The target was the UPF0102 protein DBX44_08940. The site lay along one face of a helix and continued across a neighbouring loop and strand to the C-terminal tail.

Target sequence: MNERGRQGEDCAARFLERKGYRILARNYRTRFGEIDLIAQQGEFLAFVEVKTRTENGWGRPAEAVSAAKQRRILLAAQEYLQLVACEWQPRFDVVEIITARGVPFLPRQIHHLEDAFCLPQGW

The binder was a nanobody (VHH) with this starting sequence: EVQLVESGGGLVQPGRSLTLSCAASGFTLRSSVSGWYRQAPGKQRELVAAIFLRITKYADSVKGRFTISRDNAKNSIYLQMNSLRPEDTALYYCAADDLLEYEKYWGQGTQVTVSS

In silico complex, binder last:
Amino acid sequence: MNERGRQGEDCAARFLERKGYRILARNYRTRFGEIDLIAQQGEFLAFVEVKTRTENGWGRPAEAVSAAKQRRILLAAQEYLQLVACEWQPRFDVVEIITARGVPFLPRQIHHLEDAFCLPQGW
Amino acid sequence: EVQLVESGGGLVQPGRSLTLSCAASGFTLRSSVSGWYRQAPGKQRELVAAIFLRITKYADSVKGRFTISRDNAKNSIYLQMNSLRPEDTALYYCAADDLLEYEKYWGQGTQVTVSS
């Protein structure tokens, strides 16, 4: 993960903590996939994909997580839940960070998309 | 060999209940996306309910009446169908998706007929 990716993840983690989430893991890696952040609040266990883009990105809406990436996230979450006994309800979120151009890293907007996906394509 | 075997279909009167069962062998449902589809005569197959981990999804037409559940010890899923209507008449298929193999498996189907 490059420096900008680390800054985005740190930004997302602090943002989630301010919303009352507890960060349980960062960069959780398995053979089949990885999860940027695993965070818990109330009854939910959120598996979070962090996306960072610059504000000068043609005004496009936030890009969806690809079907292939969704499968990898689902596989990694499954492994986590086999290892960590909990009763929390799994949820798959996206945190999008929109930054100013250039250096230093300056977040302008943070969008938290709760329940951004739940089942692979075709279900 | 992967096998999904449905049971519990039958003829019932409107307003009654049925429970469908699907037992899997050669494949672990705990680690898969699994669920129920149905196909009525002259219509396309449609998703009825799905389960993955502790996440469930339902077709709008069955929300509040149908409940999907999974028993990991029996490697089985169930569909509890309450307040059945004639339009629920269909061949119900169990399906499961192996996320690693990108393979979707299907049962042979069990008939549910709701009629006076």

Residues are numbered sequentially along each chain, with no antibody numbering scheme. All the structures and binding outcomes described here were computed by a model, and none was measured.

In the starting complex, CDR3 lay against target R71 and L75 on the helix, while CDR1 hydrogen-bonded to target Q78 further along it. CDR2 covered a nonpolar patch that included target L74, P90, F92 and L119, and several binder side chains gathered around the target's last residue, W123. Each design was made from the best sequence so far, the parent sequence, and compared with it.

The first design combined S32→M and G35→P in CDR1. S32 had no persistent contact with the target, and G35 only grazed target W123. Predicted affinity decreased. M32 found no partner, and although P35 packed against target W123, two hydrogen bonds to the tail's backbone were lost, as was the salt bridge from binder D97 to target R71. Proline may have strained the binder's backbone, but its effect could not be separated from that of the methionine.

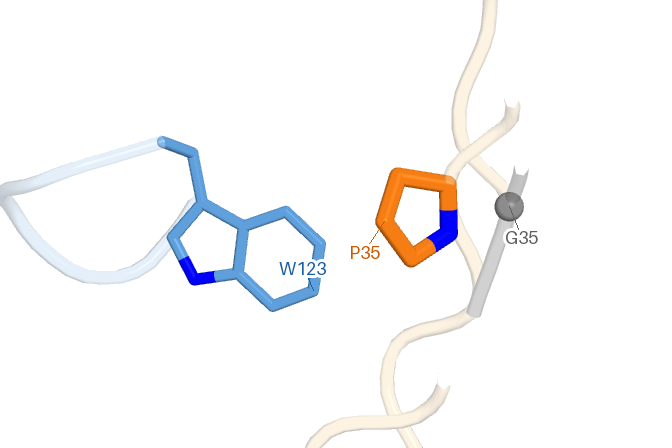
G35→P is shown beside target W123, with the old side chain gray, the new one orange and target residues blue. The close-ups each come from a single predicted structure, whose polar contacts are dashed; some don't hold up in repeat predictions, and the text doesn't count them.

In CDR3, L99→N replaced a leucine that rested against target R71, L75 and P120 and hydrogen-bonded to that arginine through its backbone. The result was a decrease in predicted affinity. N99 only brushed the helix, and binder L100 took over some of its contacts while losing its own with target F32. Asparagine is close to leucine in size, but its polar amide was probably a poor match for this largely nonpolar surface.

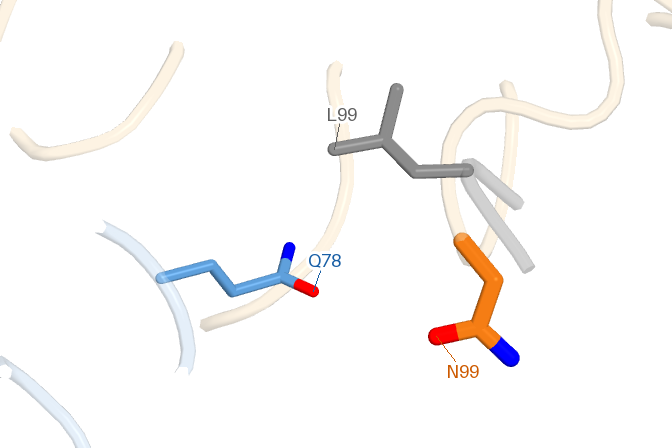
L99→N is shown near target Q78, with the old binder laid onto the new pose.

The same leucine was changed by L99→P, together with I55→V in CDR2, where I55 had touched target P90 and F92. Predicted affinity decreased sharply. The binder shifted, bringing V55 against target C118 and L119 and P99 against target Q78 and E79. A shorter side chain in one loop and a constrained backbone in the other may both have unsettled the original fit.

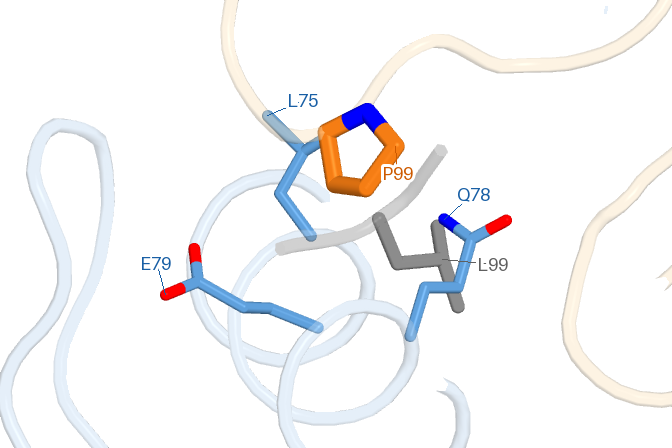
L99→P is shown with target L75, Q78 and E79, with the old binder superposed on the new pose.

Y102→G removed a CDR3 ring that lay against target R71. Predicted affinity was essentially unchanged, and the parent sequence was kept. G102 scarcely reached the arginine, which suggested that the tyrosine's packing had been worth little.

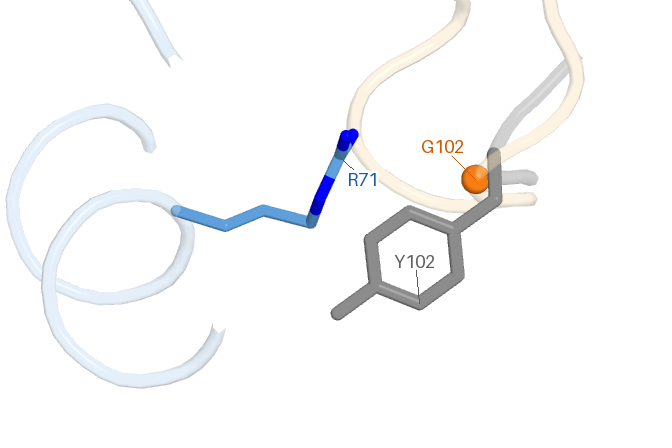
Y102→G is shown next to target R71.

Next came R54→L in CDR2. The arginine hydrogen-bonded to the backbone of target W88, used its own backbone to bond to target Q89, and packed against target P90. This replacement decreased predicted affinity. L54 kept the latter two contacts but lost the first, and binder S31 lost its bond to target Q78. The likely cost was the guanidinium group, which can donate hydrogen bonds to exposed carbonyls as a leucine side chain cannot.

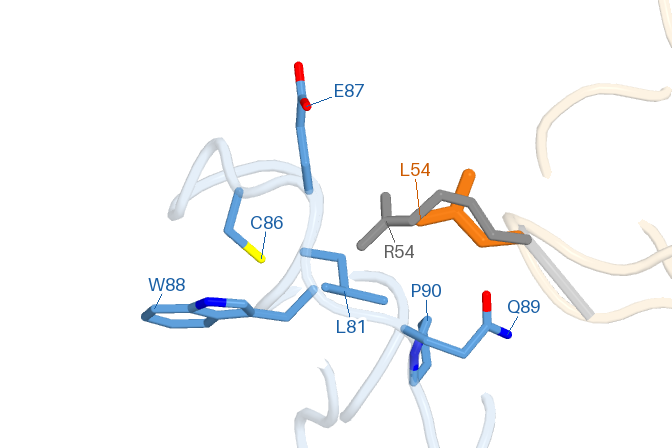
R54→L is shown with target L81 and the stretch from C86 to P90.

G35→Y was then paired with K57→R. The glycine had hardly any contact with target W123, while the CDR2 lysine bonded to that residue's backbone and leaned on target L119. Predicted affinity increased, and this design became the parent sequence. Y35 packed against target P120, and R57 formed a salt bridge with target D115 while lying against target L119 and W123. Binder L47 also reached target P120, and both R30 and S31 in CDR1 now bonded to target Q78. An aromatic ring on proline and a new charge pair were both plausible gains, though neither was tested alone.

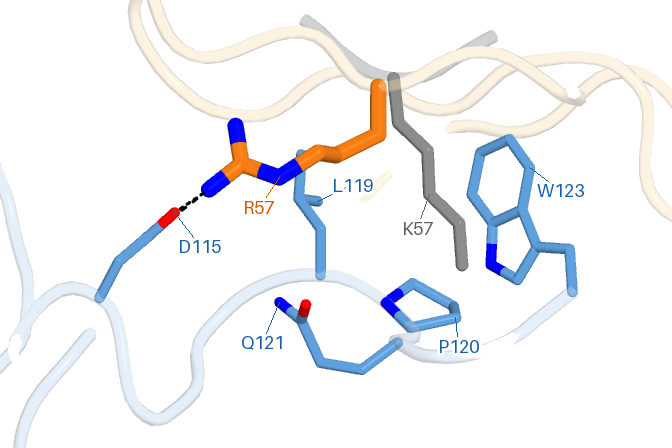
K57→R is shown among target D115, L119, P120, Q121 and W123.

A50→V and I55→L altered two CDR2 residues that both touched target L119, with I55 also covering target P90 and F92. There was a large decrease in predicted affinity. V50 still met target L119, but L55 made only glancing contacts, and the backbone bond from binder R54 to target Q89 disappeared. Leucine's different branching may have fitted the patch badly, or the added bulk at position 50 may have displaced the loop.

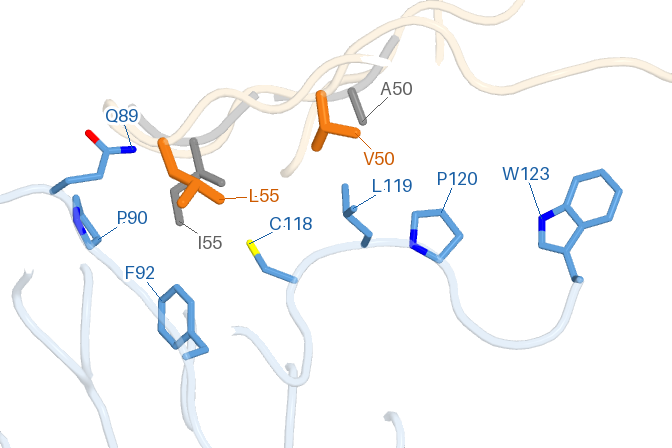
I55→L and A50→V are shown with target residues including Q89, P90, F92 and L119.

Y58→M changed a CDR2 residue at the margin of the interface, in faint contact with target W123. It increased predicted affinity and was carried forward. M58 was no more engaged than the tyrosine, but the adjacent R57 gained a hydrogen bond to the backbone of target L119. The benefit may therefore have been indirect, through a better seating of the arginine against the tail.

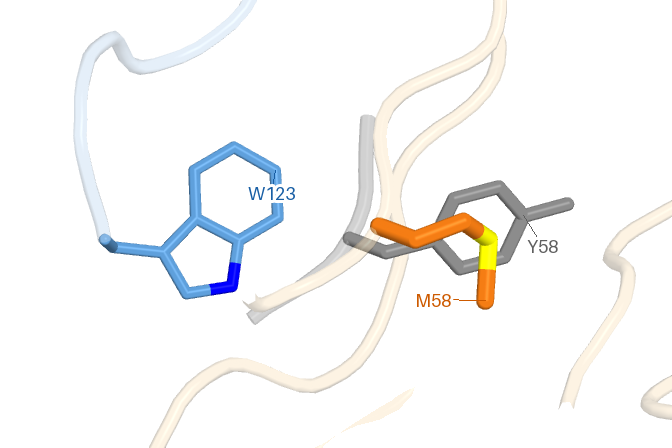
Y58→M is shown beside target W123.

The next design carried S31→K and R54→G. S31 hydrogen-bonded to target Q78, and R54 by now bonded to the backbones of target C86 and W88, besides contacting target Q89 and P90. Predicted affinity decreased steeply. Both new residues only skimmed the target, and binder R30 lost its bond to target Q78. Binder D97 regained its salt bridge with target R71, but this apparently could not make up for losing hydrogen bonds in two places.

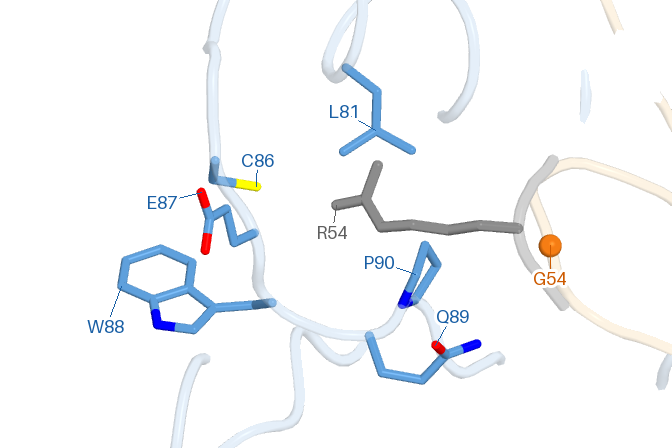
R54→G is shown against target L81 and residues C86 through P90.

I55→Y and R57→W put two aromatic residues into CDR2. I55 had sat on target P90, F92 and L119, while R57 paired with target D115 and bonded to the backbones of target L119 and P120. A large decrease in predicted affinity followed. The binder could no longer be placed reliably, so there were no new contacts to interpret. Tryptophan could not have kept the salt bridge, and two large rings may have crowded the site.

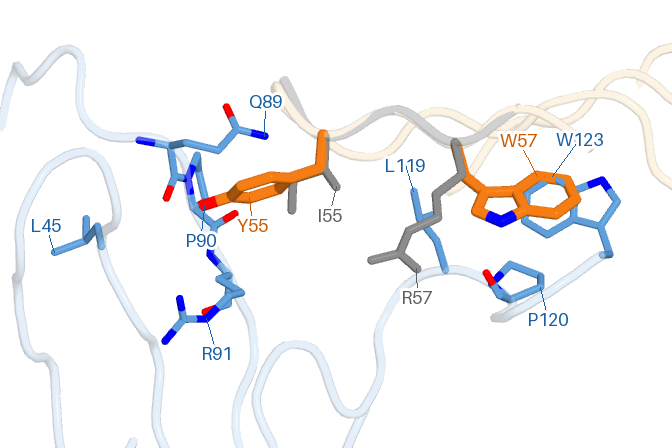
I55→Y and R57→W are laid onto the earlier design's pose, near target residues including P90, L119, P120 and W123.

Earlier in the same loop, I51→F was combined with F52→I. I51 was only marginally in contact with target L119, whereas F52 nestled among target L74, F92 and C118. Predicted affinity decreased. F51 had no lasting contact and I52 only a slight one, although binder L53 and I55 picked up the ring's former partners. Moving the phenylalanine back one position probably took it off the surface where it had been useful.

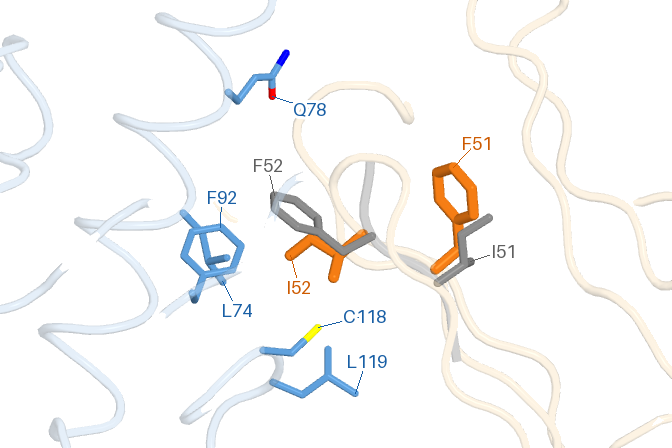
F52→I and I51→F are shown with target L74, Q78, F92, C118 and L119.

L99→I exchanged the CDR3 leucine, then packed against target R71, L74 and L75, for its isomer. Predicted affinity decreased greatly. I99 touched the same three residues and even made a backbone hydrogen bond to target R71, so the contacts did not explain the result. Branching next to the backbone may have been awkward for this loop, but that remained a guess.

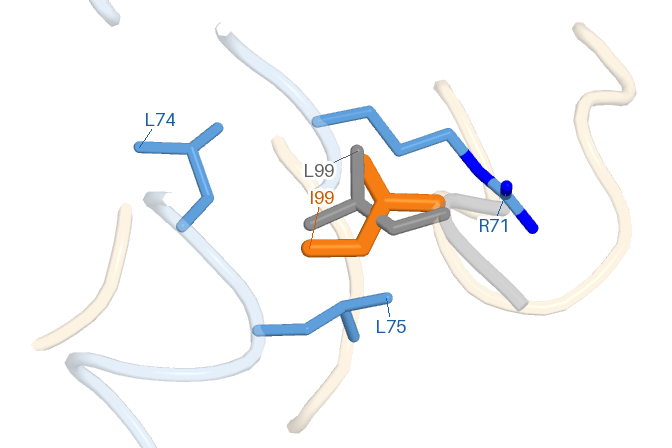
L99→I is shown with target R71, L74 and L75.

V33→I in CDR1 came with Y102→D in CDR3. The valine only just reached target L74, C118 and L119, and the tyrosine still lay against target R71. With this pair predicted affinity increased, and both replacements entered the parent sequence. I33, larger by one carbon, packed against target L74, while D102 stayed against target R71 and added a salt bridge to it. Filling a small gap and complementing a positive charge could each have helped, in unknown proportions.

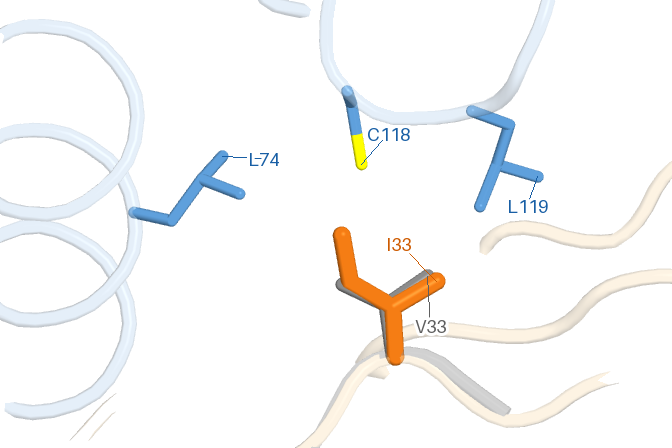
V33→I is shown with target L74, C118 and L119.

I33→W and R54→W then replaced the isoleucine on target L74 and the arginine bonded to the backbones of target C86 and W88. Predicted affinity decreased by a wide margin, and the model found no dependable arrangement of the complex. An indole may have been too large at position 33, and at position 54 it was unlikely to reproduce arginine's several hydrogen bonds.

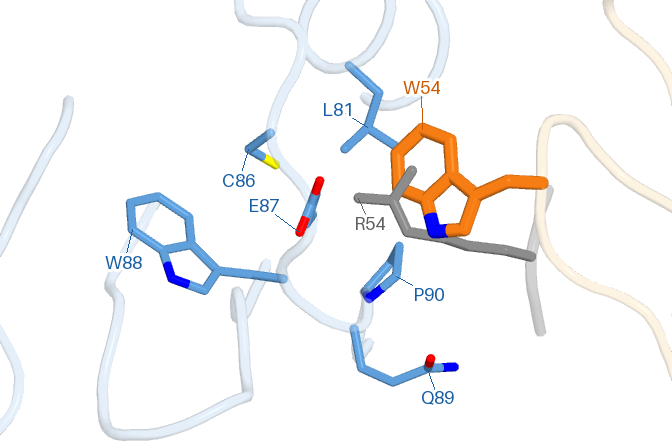
R54→W is shown alongside target L81 and the segment from C86 to P90.

Another design joined I55→M, at the contact with target P90, F92 and L119, to D102→E, at the salt bridge with target R71. Predicted affinity stayed about level, so neither was kept. M55 covered the same three residues, presumably because its flexible chain could adapt to the patch, while E102 touched the arginine without a salt bridge. Binder L47 and D60 gained hydrogen bonds to target W123 as a few other contacts lapsed, so gains and losses may have cancelled.

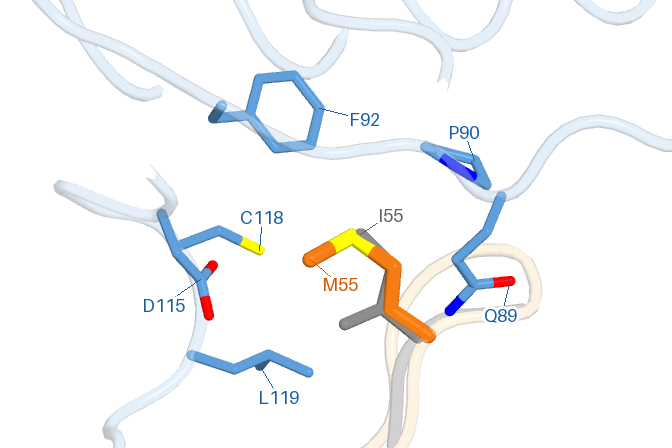
I55→M is shown with target Q89, P90, F92, D115, C118 and L119.

R54→E and I55→A changed the neighbours that held the backbone of target C86 and W88 and the patch around target P90 and F92, respectively. The decrease in predicted affinity was large, and the modelled pose was too uncertain to read. Glutamate would be expected to repel backbone carbonyls, and alanine would cover much less nonpolar surface, so the loop probably lost two supports at once.

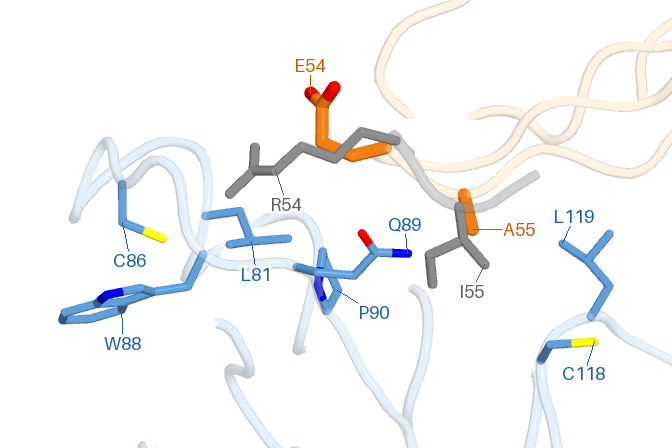
R54→E and I55→A are shown with target residues including C86, W88, P90 and L119.

In CDR1, R30→S was paired with I33→G. R30 bonded to target Q78 through its backbone, and I33 rested on target L74. Predicted affinity decreased. S30 preserved the bond, as expected of a main-chain interaction, but G33 lost the contact with target L74, and binder S31 let go of target Q78. The missing side chain at position 33 seemed the likelier cause, although this design did not isolate it.

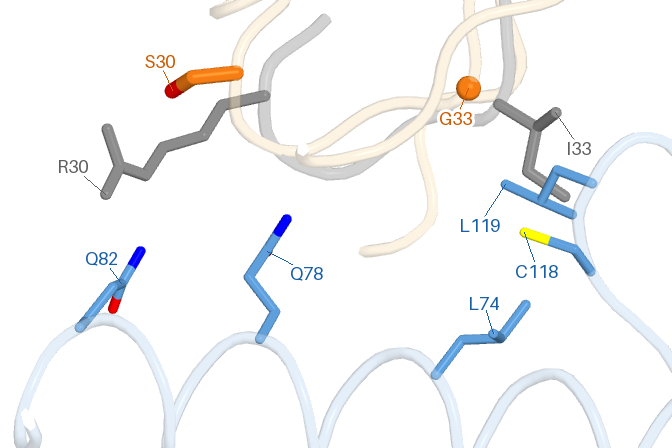
R30→S and I33→G are shown with target L74, Q78, Q82, C118 and L119.

F52→L was combined with L99→I, changing the ring against target L74, F92 and C118 and the leucine against target R71, L74 and L75. Predicted affinity decreased markedly. L52 touched target L74 and L119 but no longer packed against the ring's other two partners, and I99 lost both target L74 and the backbone bond to target R71. Because L99→I alone had been very costly in an earlier parent sequence, it could have accounted for much of this decrease.

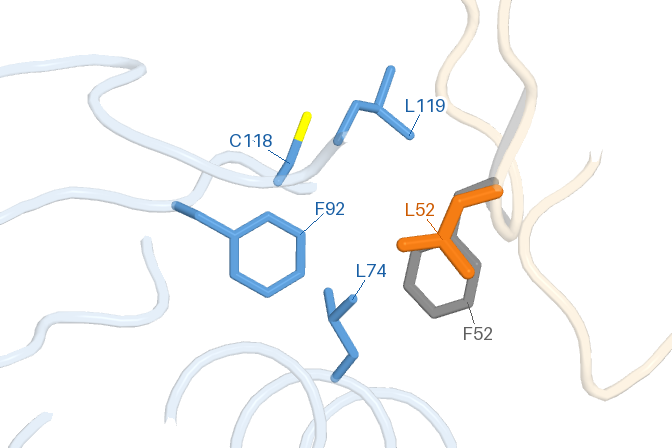
F52→L is shown with target L74, F92, C118 and L119.

The best design overall carried V33→I, G35→Y, K57→R, Y58→M and Y102→D. Its predicted affinity was far higher than that of the starting nanobody, and its interface was modelled with confidence.

Final sequence: EVQLVESGGGLVQPGRSLTLSCAASGFTLRSSISYWYRQAPGKQRELVAAIFLRITRMADSVKGRFTISRDNAKNSIYLQMNSLRPEDTALYYCAADDLLEDEKYWGQGTQVTVSS

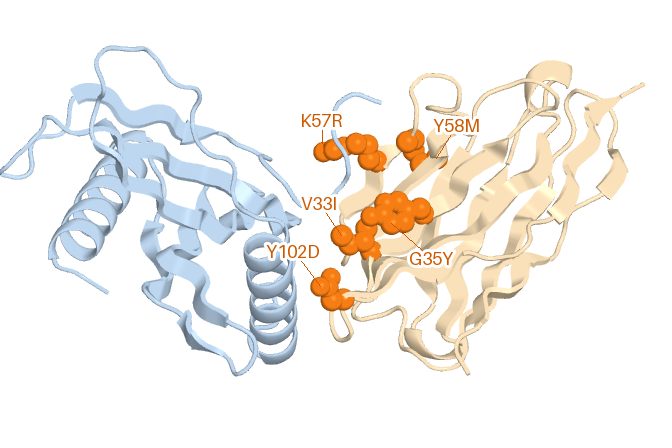
The whole final complex is shown with the target pale blue, the binder pale orange and the side chains that differ from the start as orange spheres.

Taken together, the predictions favored a closely fitted nonpolar centre with polar anchors around it. In the centre, they favored an aromatic F52 against target L74, F92 and C118, with binder L53 beside it and I55 over target P90, F92 and L119. Methionine appeared tolerable at position 55 in one paired design. On the helix they favored leucine specifically at binder position 99, where both asparagine and isoleucine lowered predicted affinity on their own. Binder L100 on target F32 and L75, I33 on target L74, and Y35 on target P120 extended this packing.

Around the edge, the predictions favored arginine at binder position 54 for the backbone of target C86 and W88, arginine at 57 for target D115 and the tail, and aspartate at 102 opposite target R71. The best design also kept the CDR1 hydrogen bonds to target Q78, and methionine at binder position 58 helped with almost no contact of its own. The gains at positions 33, 35, 57 and 102 came in pairs, so those individual preferences were less certain. The predictions argued against giving up binder R54 or L99, and against the combinations that removed the ring at 52, put glycine or tryptophan at 33, shrank or rebranched the side chain at 55, or placed large aromatics at 55 and 57.